# Nanobody design against an RNA polymerase alpha C-terminal domain

The target is the RNA polymerase alpha subunit C-terminal domain-containing protein of Pedobacter frigiditerrae.

Target sequence: MEDYLIEDIKEFQVRTKNSLIMIGITHISNLACLSPRDLRFIYGIGKKGRKTILEFCLKNGIQLSEKDYYLDV

Starting nanobody, numbered sequentially along its chain: QVQLQESGGGLVQAGGSLRLSCAASGSSSDRFLWTWYRQAPGKQREWVATMFPHGRKMYASSVEGRFTLSRDNAKNTVYLQMNSLKPEDTAVYYCNLTPMGSGYWGQGTQVTVSS

Modelled complex:
Amino acid sequence: MEDYLIEDIKEFQVRTKNSLIMIGITHISNLACLSPRDLRFIYGIGKKGRKTILEFCLKNGIQLSEKDYYLDV
Amino acid sequence: QVQLQESGGGLVQAGGSLRLSCAASGSSSDRFLWTWYRQAPGKQREWVATMFPHGRKMYASSVEGRFTLSRDNAKNTVYLQMNSLKPEDTAVYYCNLTPMGSGYWGQGTQVTVSS
């Protein structure tokens, strides 16, 4: 699968794209660096945005990180 | 509101190291992302690194392997350890506590790397 730019993903709302890009997630491969829990911390990505990201990853075979952080947060 | 103070910048020769600090005061930042950006004169602000509240760390490809994020929760402070510095790392470095781009910004700390 080609490593597309987040900016070019039609499924994502502009707000979702901008929120990801702003924190350094610029390519779809960078999504694999995140766990589903990490998505909850990204301002500008609400419940619908998170669902869209998760569905996109599932559909396209992008495995999100299985590591949940166990820091005091 | 949260106030940010960057520190630790300075003049260093290429190959040298600096550690930047971003100290936050005021409200708790335990749910915010800590993001470092840098801006050289006449250029757009560039993303450098992000730390998630749970400690996940991400780096721009231009700095990966040379820069390292760390955090002291007791001091509400995030550090950027910058090793193997290059002249192209010269910039004002800013930290930002997002929930977003309009979040809290410090005044920046100057890093100058001479050849």

Every structure and every shift in binding here is predicted, not measured.

## Round 1: D30E and L33V

With D30E and L33V in CDR1, is the binder predicted to become less sticky toward the target?

No, about equally sticky, so the starting design remains the incumbent. Binder position 30 makes no steady contact with either side chain. Val33, shorter than leucine, keeps the target's Phe41 but loses its Ile23.

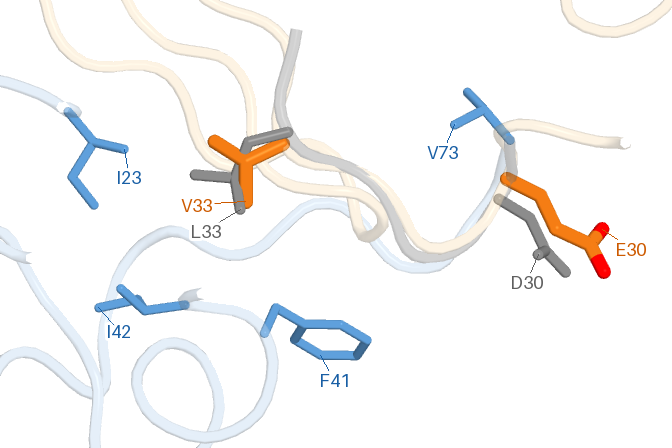
L33V and D30E with target Ile23, Phe41 and Ile42; close-ups show old side chains in gray, new ones in orange and target residues in blue. The close-ups each come from a single predicted structure, whose polar contacts are dashed; the description keeps to bonds found in a majority of the models.

## Round 2: H54S and P99T

What do H54S in CDR2 and P99T in CDR3 do to the modelled interaction?

They tighten it greatly, and both carry forward. Binder His54 touched target Arg37, Phe41 and Tyr69; in a shifted pose, Ser54 hydrogen-bonds to target Asp38 through both backbone and side chain. Thr99 gives up proline's contact with target Tyr43, while binder Thr98 gains a bond to the target's Phe41 backbone. A small hydroxyl plausibly suits the aspartate, though the credit is shared.

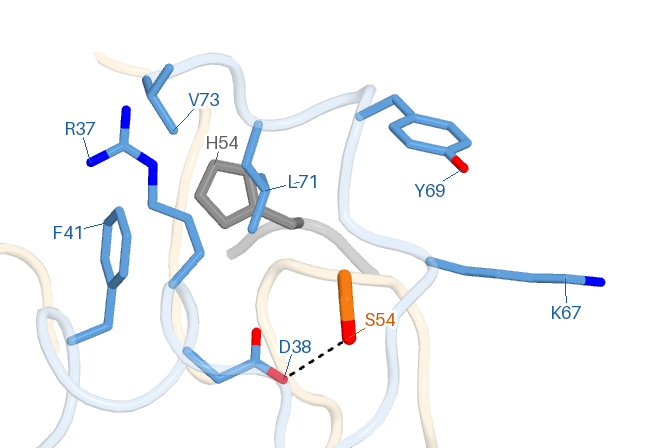
H54S with target Arg37, Asp38, Phe41 and Tyr69.

## Round 3: F52W and P53M

Are F52W and P53M in CDR2 likely to harm predicted binding?

Yes, severely, and the incumbent stays. Binder Phe52 nestled against target Ile23, Ile25, Leu34 and Asp38, and Pro53 against target Phe41. The variant cannot be placed reliably, so no contacts explain the loss.

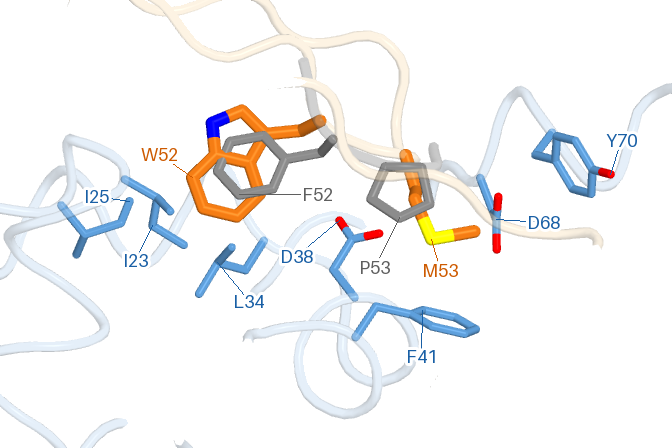
F52W and P53M with target Ile23, Ile25, Leu34, Asp38 and Phe41.

## Round 4: F52M and T99F

Do F52M and T99F raise computed binding?

They don't; they lower it sharply and are dropped. Binder Met52 trades target Ile25 for Ile42, and Phe99 finds no steady partner where threonine grazed target Phe41. Binder Thr98 and Met100 also lose Phe41. Flexible methionine may fill the hydrophobic patch less well than a flat ring.

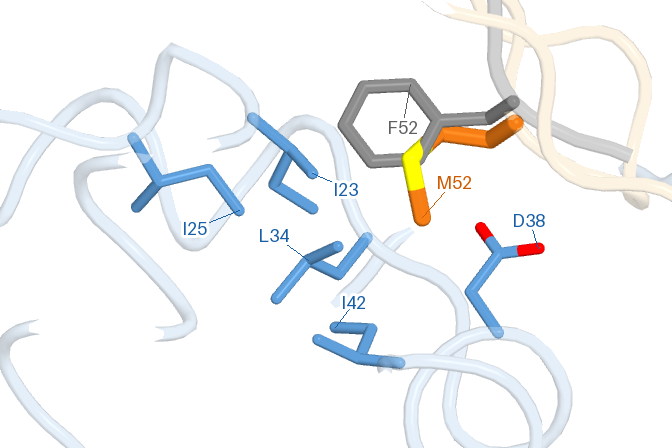
F52M with target Ile23, Ile25, Leu34, Asp38 and Ile42.

## Round 5: T35P and F52W

With T35P in CDR1 and F52W, is the binder expected to be less sticky?

Yes, much less, so the incumbent holds. Binder Pro35 rests on target Ile23, which threonine only brushed, and Trp52 adds target Ile42 to phenylalanine's partners. Yet binder Arg31, Thr50 and Met58 lose contacts. The larger ring may displace its neighbors, or proline may distort the strand.

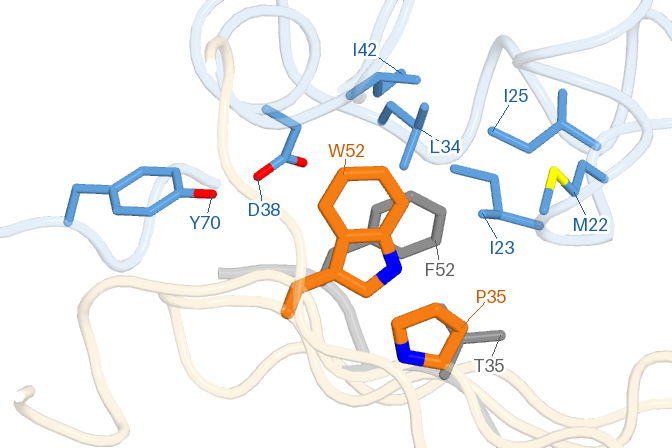
F52W and T35P with target Met22, Ile23, Ile25, Leu34 and Ile42.

## Round 6: R31D and T98Q

What do R31D in CDR1 and T98Q in CDR3 do to the predicted interaction?

They tighten it, and both join the incumbent. Binder Asp31 keeps target Phe41, lets go of Leu71 and forms a salt bridge with target Arg37, which arginine would tend to repel. The longer Gln98 still lies against target Tyr43 and moves its hydrogen bond from Phe41's backbone to Tyr43's. Either change could be responsible.

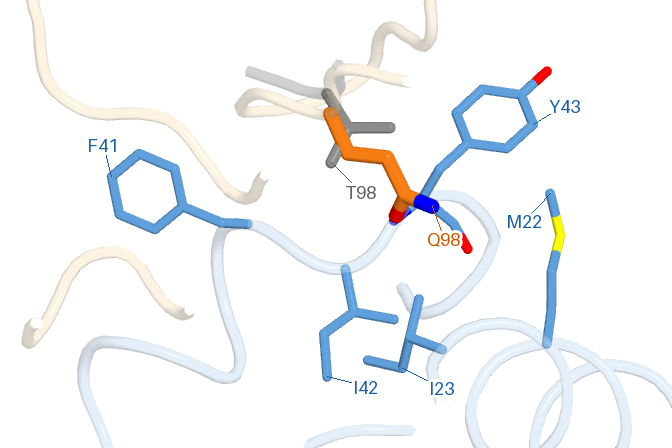
T98Q with target Phe41, Ile42 and Tyr43.

## Round 7: P53N and M58S

Are P53N and M58S in CDR2 likely to hurt modelled binding?

Yes, badly, and neither is kept. Binder Asn53 replaces proline's packing against target Asp38 and Phe41 with a backbone bond to Asp38. Ser58 loses methionine's contacts with target Asn30 and Cys33. Three other binder residues lose contacts with target Ile23, suggesting that the hydrophobic center loosens.

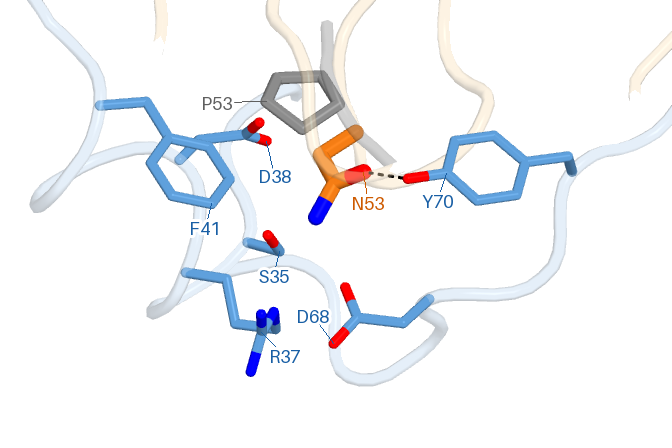
P53N with target Arg37, Asp38 and Phe41.

## Round 8: L33A and M100Y

Do L33A and the CDR3 change M100Y raise predicted binding?

They don't; it falls steeply, and the incumbent stands. Binder Ala33 keeps target Phe41 but loses Ile23 and Ile42, while Tyr100 retains methionine's partners, target Arg40 and Phe41. The pose shifts, and binder Tyr37, Trp47 and Thr50 lose their bonds to the target's Met22 and Ile23 backbone. Alanine may be too small, or tyrosine too bulky.

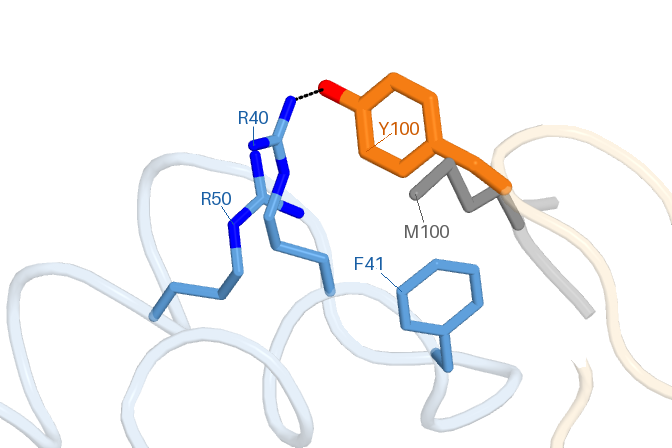
M100Y with target Arg40 and Phe41.

## Round 9: R56A and G103E

With R56A in CDR2 and G103E in CDR3, does the modelled binder become less sticky?

No, it becomes stickier, and both carry forward. Binder Ala56 only grazes target Cys33, surrendering arginine's hydrogen bond to target Ser65 and salt bridge with Asp68. Glu103 leans on target Tyr43, which glycine hardly reached. That packing may help, but the contacts leave the gain largely unexplained.

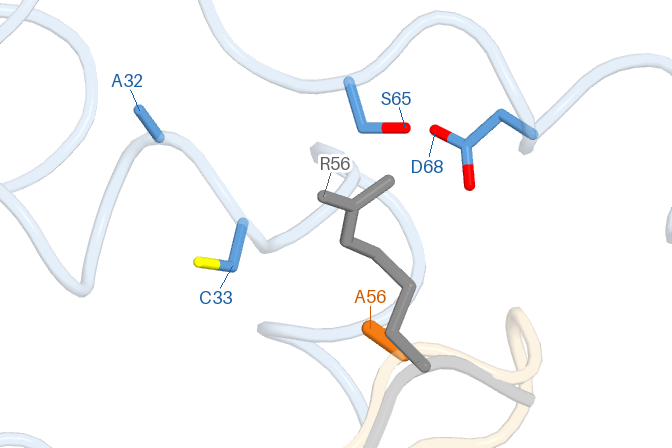
R56A with target Cys33, Ser65 and Asp68.

## Round 10: S54G and M58K

What do S54G and M58K do to the computed interaction?

They loosen it and are discarded. Binder Gly54 loses both of serine's bonds to target Asp38. Lys58 bonds to the target's Gly24 backbone but leaves Ile25, which methionine covered. The missing hydroxyl or a charge beside a hydrophobic patch could be the cause.

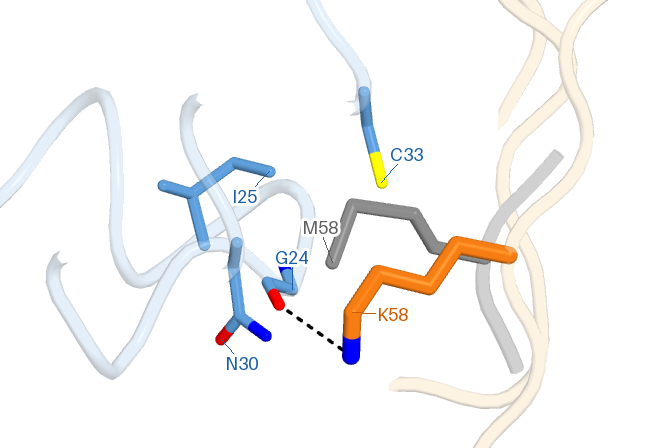
M58K with target Gly24, Ile25, Asn30 and Cys33.

## Round 11: T35W and F52W

Are T35W and F52W likely to damage predicted binding?

Yes, heavily, so the incumbent remains. Binder Trp35 presses on target Met22 and Ile23, where threonine scarcely touched, and Trp52 again adds target Ile42. Binder Leu33 and Thr50 lose packing against Ile23, and Tyr37 loses its bond to Met22. Two large rings probably crowd this surface.

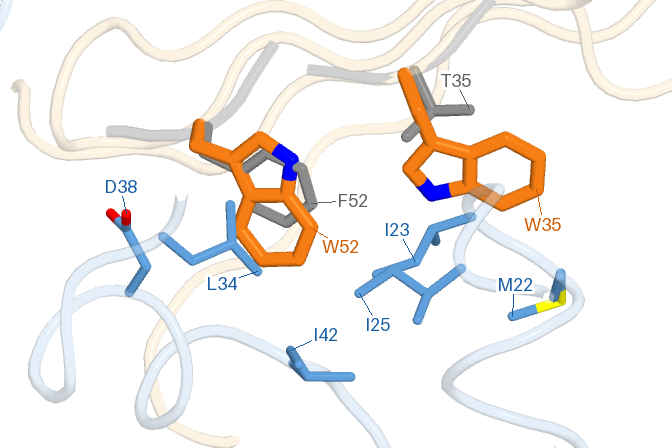
F52W and T35W with target Met22, Ile23, Ile25, Leu34 and Ile42.

## Round 12: L33T and M100L

Do L33T and M100L raise modelled binding?

They don't; it is roughly flat, and neither is adopted. Binder Thr33 exchanges leucine's packing against target Ile23, Phe41 and Ile42 for a bond to Phe41's backbone, which may compensate. Leu100 covers target Arg40 and Phe41 as methionine did.

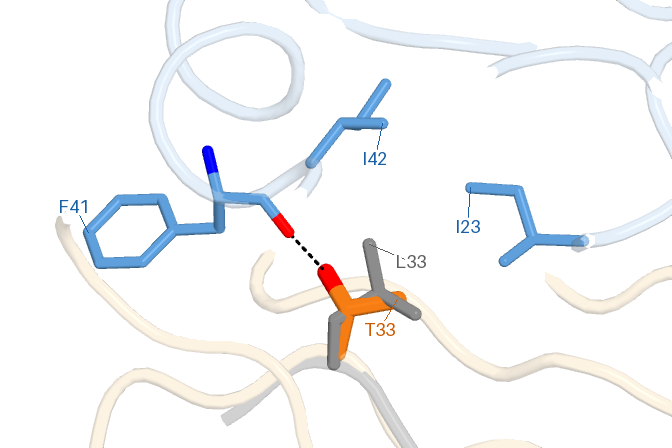
L33T with target Ile23, Phe41 and Ile42.

## Round 13: M100L and S102G

With M100L and S102G in CDR3, is the binder predicted to be less sticky?

No, about as sticky, leaving the incumbent in place. Binder Leu100 again keeps target Arg40 and Phe41, and Gly102 skims target Tyr43 just as serine did. The hydroxyl seems dispensable.

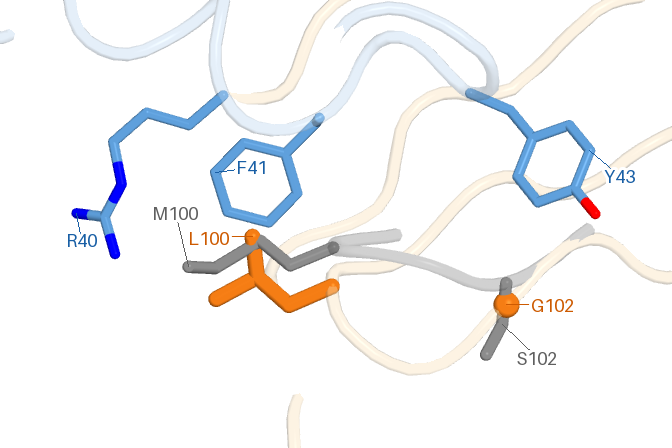
M100L and S102G with target Arg40, Phe41 and Tyr43.

## Round 14: T50V and S54H

What do T50V and S54H in CDR2 do to the expected interaction?

They loosen it, and the incumbent stays. Binder Val50 lacks the hydroxyl for threonine's bond to the target's Ile23 backbone. His54 leaves target Asp38 for Asp68 and Leu71. Both lose hydrogen bonds, so either could account for the decline.

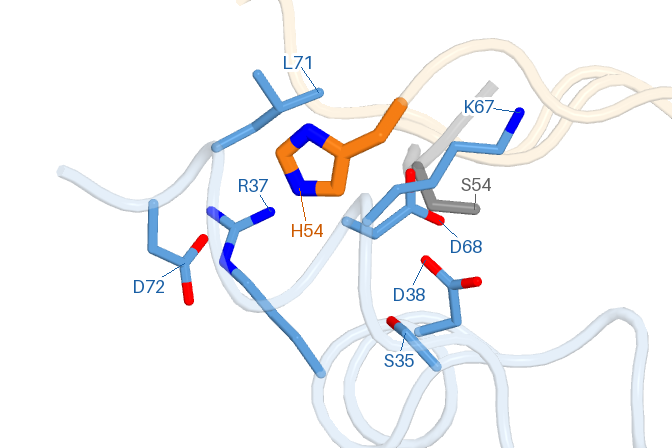
S54H with target Asp38, Asp68 and Leu71.

## Round 15: F52Y and A56Q

Are F52Y and A56Q likely to harm computed binding?

Yes, and both are dropped. Binder Tyr52 keeps phenylalanine's partners and adds a bond to the target's Ile23 backbone, while Gln56 sits more fully on target Cys33 than alanine did. These contacts don't explain the loss, although burying a hydroxyl can be costly.

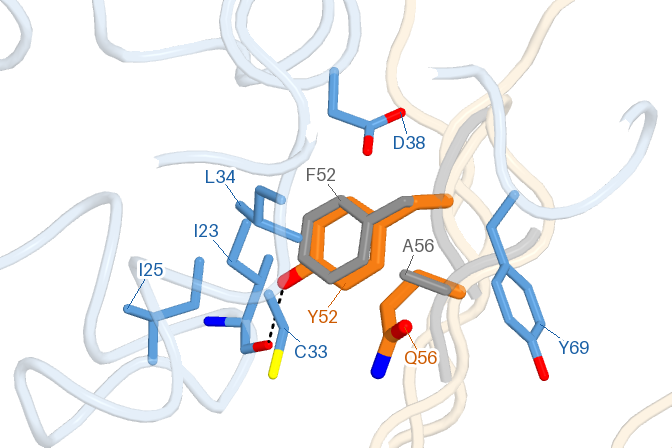
F52Y and A56Q with target Ile23, Ile25, Cys33, Leu34 and Asp38.

## Round 16: P53L and E103P

Do P53L and E103P raise predicted binding?

They don't; it stays about level, and the incumbent is retained. Binder Leu53 keeps target Phe41, adds Arg37, Asp38 and Tyr70, and makes backbone bonds to Asp38 and Tyr69. Pro103 touches target Tyr43 as glutamate did. In the shifted pose, binder Ser54 loses its side-chain bond to Asp38 and Leu33 loses packing, perhaps cancelling the gains.

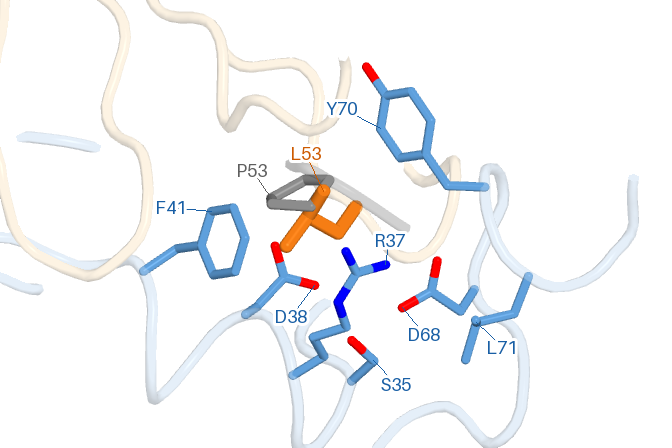
P53L with target Arg37, Asp38, Phe41 and Tyr70.

## Round 17: D31E and T99L

With D31E and T99L, does the modelled binder become less sticky?

No, about equally sticky, so neither carries forward. Binder Glu31 preserves aspartate's salt bridge with target Arg37 and its contact with Phe41, suggesting that either acid serves. Leu99, like threonine, only brushes Phe41.

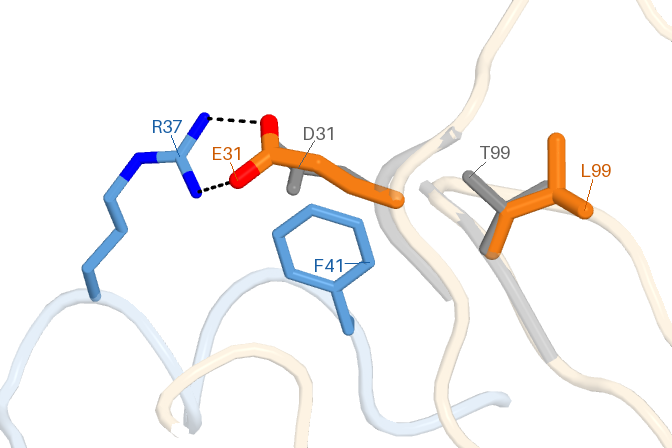
D31E and T99L with target Arg37 and Phe41.

## What this target wants

The best design comes from round 9 and carries R31D, H54S, R56A, T98Q, P99T and G103E. It is predicted to bind far better than the start, with a confidently modelled interface.

Final sequence: QVQLQESGGGLVQAGGSLRLSCAASGSSSDDFLWTWYRQAPGKQREWVATMFPSGAKMYASSVEGRFTLSRDNAKNTVYLQMNSLKPEDTAVYYCNLQTMGSEYWGQGTQVTVSS

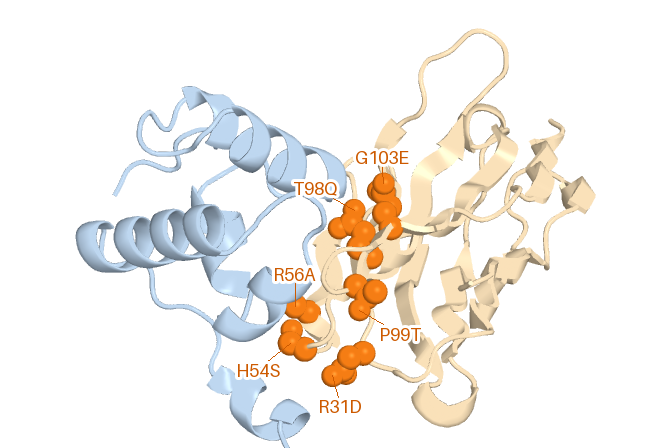
The final complex, with the target pale blue, the binder pale orange and side chains that differ from the start as orange spheres.

The predictions favor phenylalanine at binder position 52, against target Ile23, Ile25 and Leu34, with Met58 alongside. Binder Tyr37, Trp47 and Thr50 hydrogen-bond to the target's Met22 and Ile23 backbone. Around this center, they favor an acid at binder position 31 for target Arg37, serine at 54 for target Asp38, and Gln98 for target Tyr43. Changes came in pairs, so these individual preferences are inferences.

Other binder positions appear more tolerant. Leucine, valine or threonine serves at 33, proline or leucine at 53, and methionine or leucine at 100, all near target Phe41. Glutamate or proline at 103 can rest on target Tyr43, and alanine suffices at 56.

The predictions argue against replacing binder Phe52, Met58, Thr35 or Thr50, and against glycine or histidine at 54. Alanine at 33 with tyrosine at 100 also fares poorly. Extra contacts are little guide: the computed losses often come when a new side chain disturbs its neighbors' hold on target Ile23.